Student: Which surface of the target does this nanobody cover? The target is a bacterial acyl carrier protein.

Target sequence: MTKTEFLEELKEAMHRDEDLNEDMLLDDIDEWDSLAFVSVMVLYKNLFTLKITAEDLKNCQKVSDLINLAKLD

Starting nanobody: QLQLVESGGGLVQPGGSLRLSCEASGSILSGYLMAWYRQAPGKQRELVAWIFSPVLLDYADSVKGRFTISRDNAKNTVYLQMNSLRPEDTAIYYCAARGIFGGEYYEHWGKGTPVTVSS

Structure prediction before any mutation:
Amino acid sequence: MTKTEFLEELKEAMHRDEDLNEDMLLDDIDEWDSLAFVSVMVLYKNLFTLKITAEDLKNCQKVSDLINLAKLD
Amino acid sequence: QLQLVESGGGLVQPGGSLRLSCEASGSILSGYLMAWYRQAPGKQRELVAWIFSPVLLDYADSVKGRFTISRDNAKNTVYLQMNSLRPEDTAIYYCAARGIFGGEYYEHWGKGTPVTVSS
């Protein structure tokens, strides 16, 4: 899965209509709320069989941090 | 403002059961991701289970099939039903609430309830 494909999956999980880019701060994204937080945890499990924790997501500040948690190799 | 009060911990024999409760006050639990964590002496705190809704929940592999997380919105309470307990389940169990509201992250913890599984 490419970075571009992953960003599209993130956008859909957040119910966001506008594109994401890696430099965006999560605090500036209105769709980053409690449901999105949980939906993204589920996304990593479904796409990569990764059980990331709420602590892992809490430590993310930018969209690039979410990309880095994904194992896109 | 949100306060979490845990109960139900204690001493139990292997194979036994306990039901932990986490009652919230000062705010409703709606919109919070609720979780149970545990920490054994000398180990890092680990996630046991989390619940956002009846269809959005999960468990650590070590407890799947033995533990059940649930919530009762009418009682503003989250439960952890622990069955088939093993000595390795011995830990202090913590209830946590996490939410993002208005762009801000909120996190609340209970004080913990000790669970000992021993003959």

Tutor: It covers a largely helical patch, where the target's S34 adjoins the hydrophobic L35, F37, V38 and M41, bordered by the charged K45, K51, E55 and K58. Numbering runs sequentially along each chain, with no antibody scheme. However plausible they seem, all the structures and binding effects here are computed predictions rather than measurements. Each nanobody mutant is compared with the working design, the best so far.

Student: What does G102R do?

Tutor: G102, in CDR3, has no lasting contact with the target. The mutant is predicted to bind more weakly, so the starting design stays. The model cannot place this mutant reliably, which leaves the cause unknown.

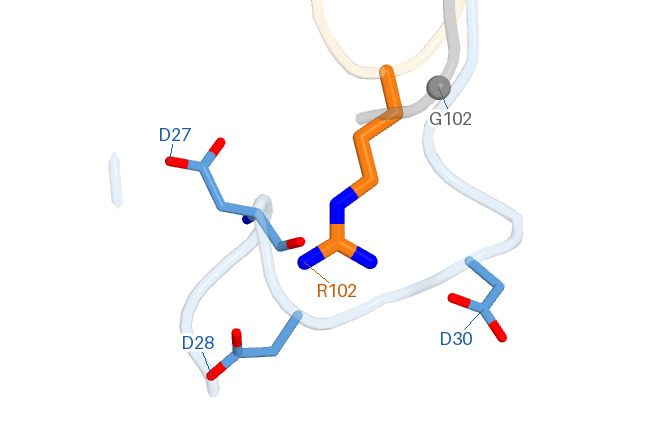
G102R overlaid on the working design's pose, with the old residue gray, the new one orange, and target D27, D28 and D30 blue. In every panel, a dashed line is a polar contact in that particular model; the text counts only contacts that most of the models share.

Student: What about G31H with L33I?

Tutor: Both are in CDR1. The backbone of G31 hydrogen-bonds to target S34, and L33 rests against target F37 and V38. The modelled interface deteriorates, and the pair is dropped. The new contacts are uncertain, and this mutant cannot separate the two mutations.

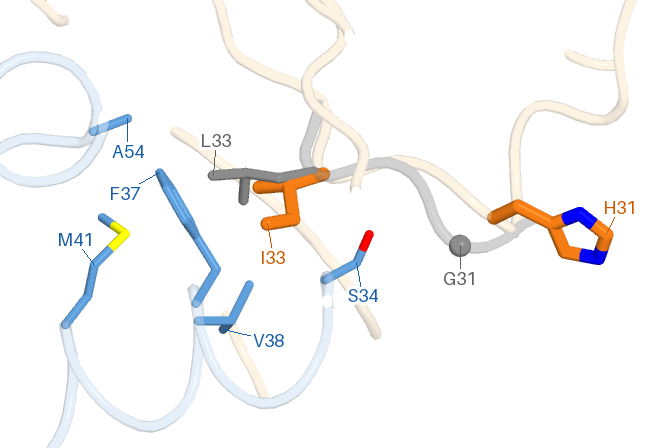
G31H and L33I overlaid on the working design's pose, near target S34, F37 and V38.

Student: And R98P together with Y105F, in CDR3?

Tutor: R98 touches target A54 and forms a salt bridge with E55, while Y105 lies against target F37 and K58. This mutant is predicted to bind more weakly, with no dependable pose. Proline removes the charge and restricts the backbone, and phenylalanine lacks tyrosine's hydroxyl; any of these could matter.

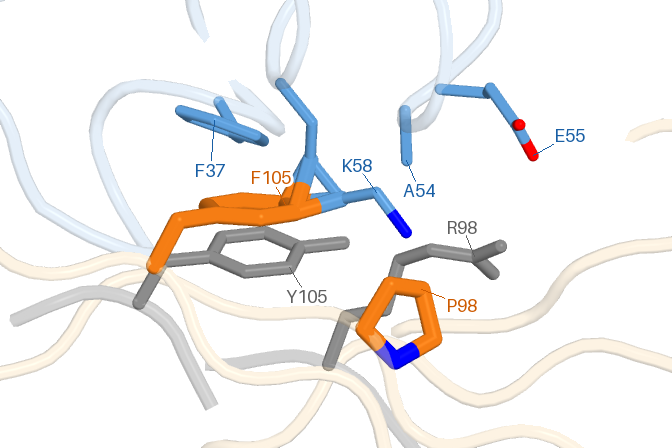
R98P and Y105F with target F37, A54, E55 and K58.

Student: How does D58E fare?

Tutor: The binder's D58, in CDR2, forms a salt bridge with target K45. With glutamate, the modelled interface deteriorates. Its placement is unclear, but since the charge is unchanged, the extra length may be responsible.

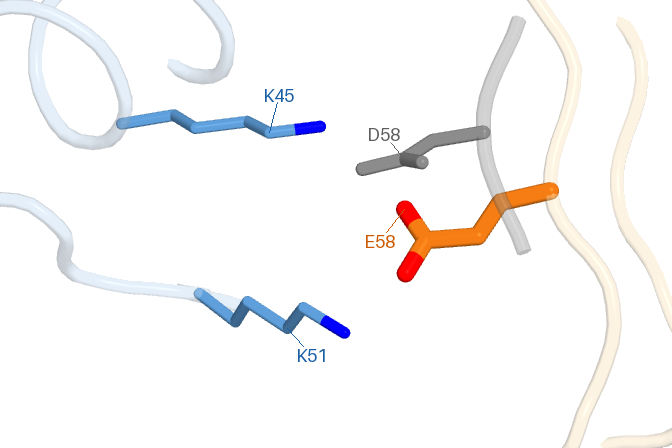
D58E with target K45 and K51.

Student: What happens with G31H alone?

Tutor: This replaces the glycine whose backbone bonds to target S34, leaving L33 intact. The mutant is predicted to bind more weakly. Its contacts are unresolved, but histidine evidently carries a cost without L33I.

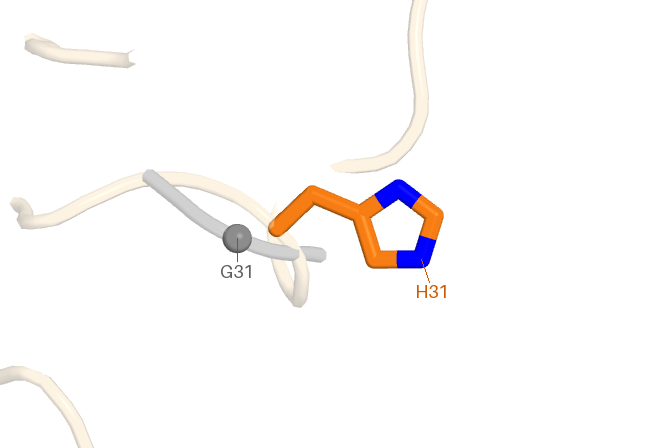
G31H overlaid on the working design's pose, with no target residue near enough to draw.

Student: And a smaller side chain there, G31S?

Tutor: The same backbone bond to target S34 is at stake. The modelled interface deteriorates, again without a trustworthy pose, so glycine stays. Its flexibility might help in this version of the nanobody, though no contacts confirm that.

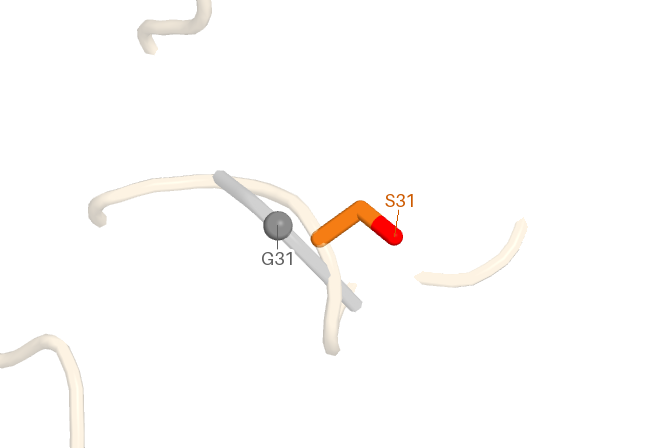
G31S overlaid on the working design's pose, with no target residue close enough to show.

Student: What does the charge reversal E104K do?

Tutor: E104 sits in CDR3 without a persistent target contact. The mutant is predicted to bind far more tightly and becomes the working design. K104 has no steady partner either, although the binder's W50 now touches target V42. These contacts hardly explain so large a gain. Perhaps replacing a negative charge with a positive one suits this acidic target at longer range.

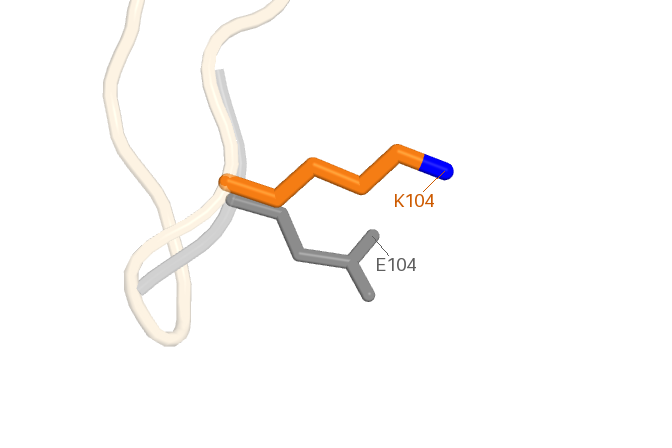
E104K, with no target residue near enough to draw.

Student: Suppose R98L, G99L, I100V and G102R come together in CDR3?

Tutor: R98 touches target A54 and pairs with E55, but also lies near the positive target K58. G99 grazes target S34. I100 contacts target W32, D33 and F37 and hydrogen-bonds through its backbone to S34, while G102 has no stable partner. The modelled interface improves greatly, and all four are carried forward.

L98 now lies against target F37 and K58, and L99 still only grazes target S34. V100 keeps the isoleucine's contacts and adds packing against that serine. R102 forms a salt bridge with target D30. The backbones of R102 and G103 bond to the backbone of target W32, and Y105 also hydrogen-bonds to that residue. Relieved repulsion and a better anchored loop are plausible reasons, but no single mutation can take the credit. Notice that G102R was unfavorable alone in the starting design.

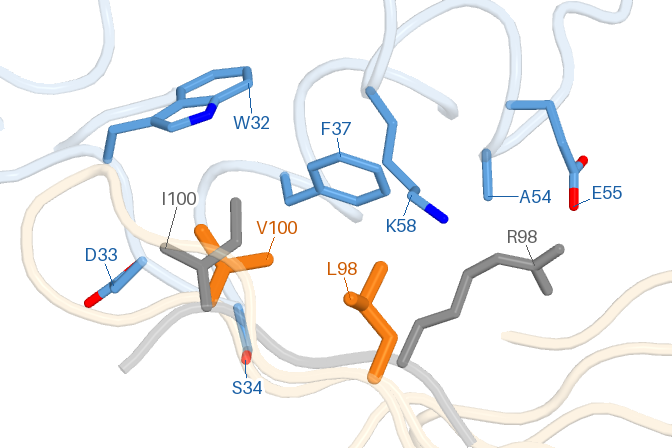
R98L and I100V with target W32, D33, S34, F37, A54, E55 and K58.

Student: What about D58Y with V100Y?

Tutor: The binder's D58 now pairs with target K45 and K51, and V100 nestles against target W32, D33, S34 and F37. The mutant is predicted to bind far more weakly and is set aside. No reliable pose emerges. Tyrosine cannot replace the salt bridges at 58 and may crowd the site at 100, but their shares are unknown.

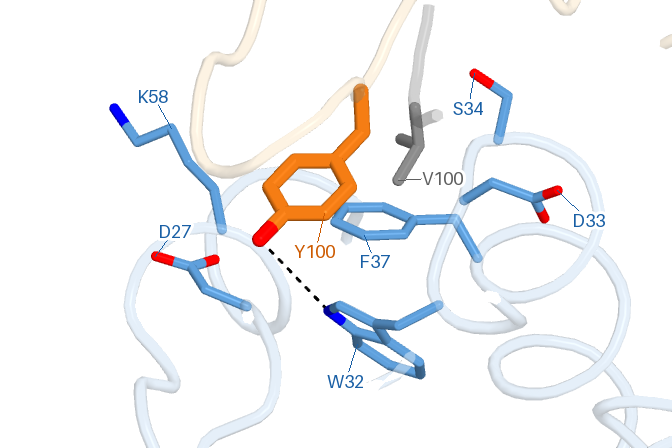
V100Y with target residues including W32, D33, S34 and F37.

Student: Back in CDR1, how do G31K and L33I fare?

Tutor: G31 still bonds through its backbone to target S34, and L33 touches target F37 and V38. The modelled interface improves, making this the working design. K31 preserves the backbone bond, so glycine is not essential for it. I33 keeps both hydrophobic contacts and also reaches target S34. The branched side chain may fit more snugly, or the added positive charge may help; the pair does not distinguish these.

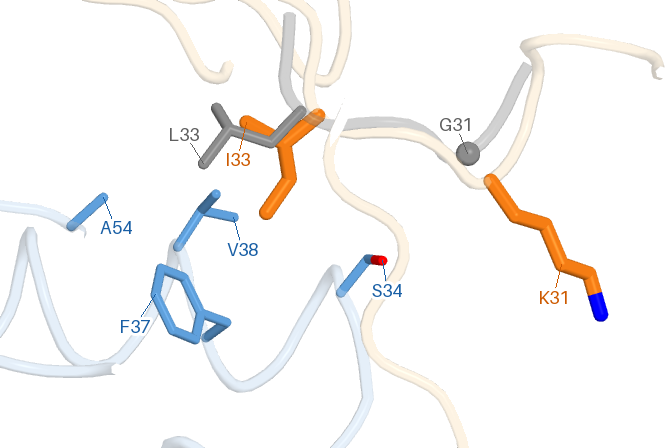
G31K and L33I with target S34, F37, V38 and A54.

Student: What does Y105A do?

Tutor: Y105 hydrogen-bonds to target W32 and leans on target F37 and K58. With alanine, the nanobody is predicted to bind much more weakly. A105 holds no steady contact, presumably because a methyl group cannot span the space the tyrosine fills. Tyrosine stays.

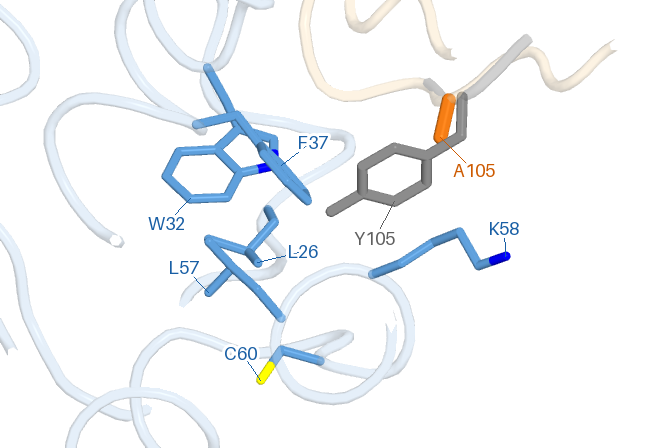
Y105A with target residues including W32, F37 and K58.

Student: And L98F?

Tutor: In the working design, L98 rests against target F37. The modelled interface deteriorates sharply. F98 loses that contact and only brushes target S34. The bond from Y105 to target W32 also disappears, as does a like-charge approach between the binder's E107 and target E55. The rigid ring may fit poorly and disturb the loop.

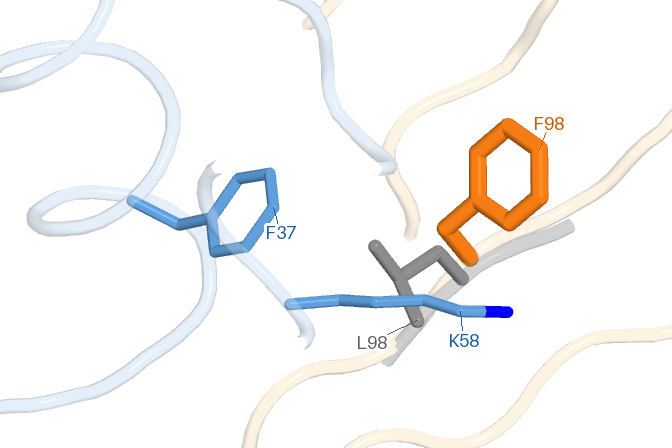
L98F with target F37 and K58.

Student: What about going smaller, with L98V?

Tutor: This replaces the same leucine on target F37. The mutant is predicted to bind far more weakly. Valine likewise misses that ring and merely skims target S34. Since both larger and smaller hydrophobic residues lose the contact, leucine's particular reach and shape probably matter.

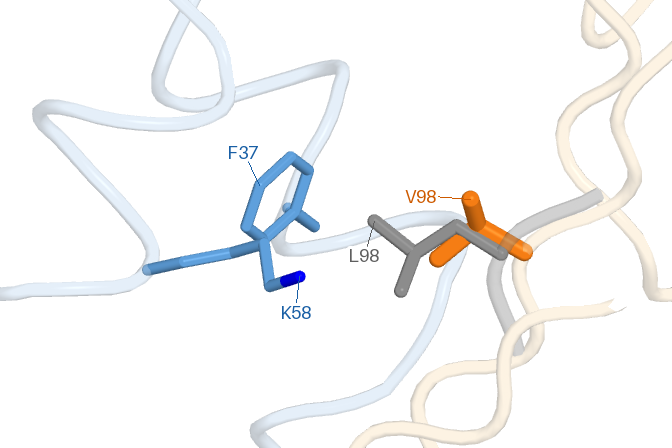
L98V with target F37 and K58.

Student: What happens with I33L, F52P, L98Y and R102K combined?

Tutor: I33 contacts target S34, F37 and V38, and F52, in CDR2, covers target S34, L35 and V38. L98 touches target F37, and R102 engages target D30 and W32. The modelled interface deteriorates greatly, so none is kept.

L33 retains only target F37, P52 scarcely reaches target V38, and Y98 instead contacts and hydrogen-bonds to target K58. K102 keeps the backbone bond and touches target D30 without a salt bridge. The binder's W50 moves from target V38 to F37 and A54, and its L56 meets target V42. K31 loses its bond to target S34, and D58 its bridge to target K45. This suggests a shifted interface, with no single mutation clearly to blame.

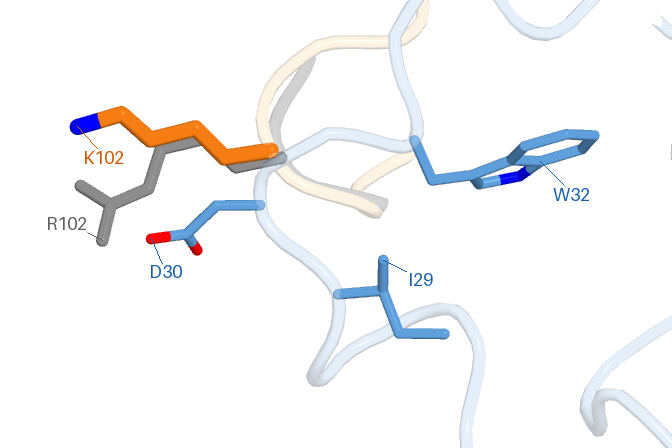
R102K with target I29, D30 and W32.

Student: What if K31G and R102G restore two original glycines?

Tutor: K31 makes the backbone bond to target S34, while R102 has its salt bridge to target D30 and backbone bond to target W32. The mutant is predicted to bind more weakly, and the working design stands. G31 keeps its bond, but G102 only brushes target D27 and W32. That points toward position 102, although losing the lysine's charge could contribute.

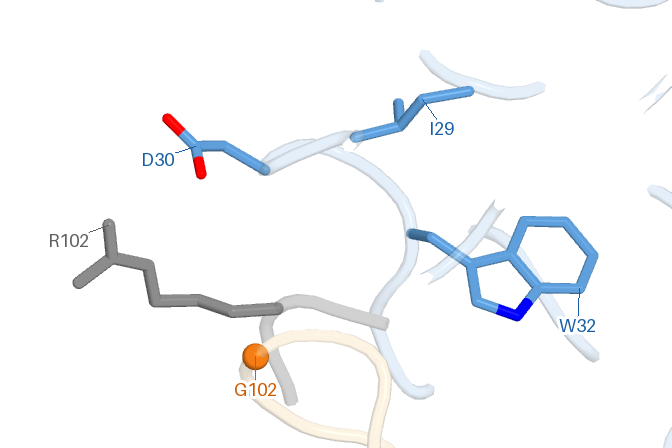
R102G with target I29, D30 and W32.

Student: And R102S with Y105R?

Tutor: R102 holds target D30 and W32, and Y105 contacts target W32, F37 and K58. Here the modelled interface deteriorates severely. S102 makes only glancing contacts around target D30. R105 bonds to the backbone of target K58, and the binder's E107 gains packing against that lysine. These additions apparently cannot repay the lost salt bridge, hydrogen bonds and aromatic packing.

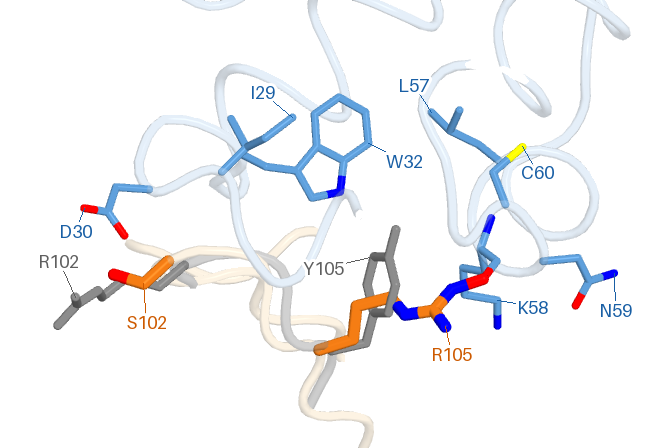
R102S and Y105R with target residues including D30, W32 and K58.

Student: Which design is best overall?

Tutor: The one carrying G31K, L33I, R98L, G99L, I100V, G102R and E104K. It is predicted to bind far more tightly than the starting nanobody, and its interface is modelled with confidence.

Final sequence: QLQLVESGGGLVQPGGSLRLSCEASGSILSKYIMAWYRQAPGKQRELVAWIFSPVLLDYADSVKGRFTISRDNAKNTVYLQMNSLRPEDTAIYYCAALLVFRGKYYEHWGKGTPVTVSS

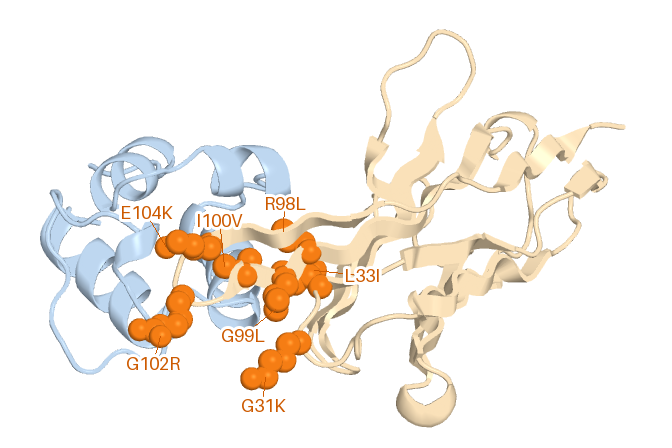
The whole final complex, with the target pale blue, the binder pale orange, and side chains that differ from the start as orange spheres.

Student: So what does this target want from a binder?

Tutor: The predictions favor closely fitted hydrophobic side chains around target F37, supplied by the binder's I33, L98, V100 and Y105. Single mutations make the strongest case for leucine at 98 and tyrosine at 105. Alongside them, the binder's aromatic W50 and F52 cover target L35, V38 and M41. Backbone hydrogen bonds tie binder positions 31 and 100 to target S34, and 102 and 103 to target W32.

Around the rim, they favor matching charges locally: binder R102 with target D30, binder D58 with target K45 and K51, binder D61 with target K51, and binder E107 with target K58. Lysine is also strongly preferred to glutamate at 104, despite having no steady contact.

They argue against phenylalanine or valine at 98, alanine at 105 and, in the starting design, glutamate at 58 or histidine or serine at 31. Proline at 52, tyrosine at 100 and replacements for R102 look unfavorable too, but appear only in combinations. As G102R suggests, a mutation's predicted value can depend on its neighbors.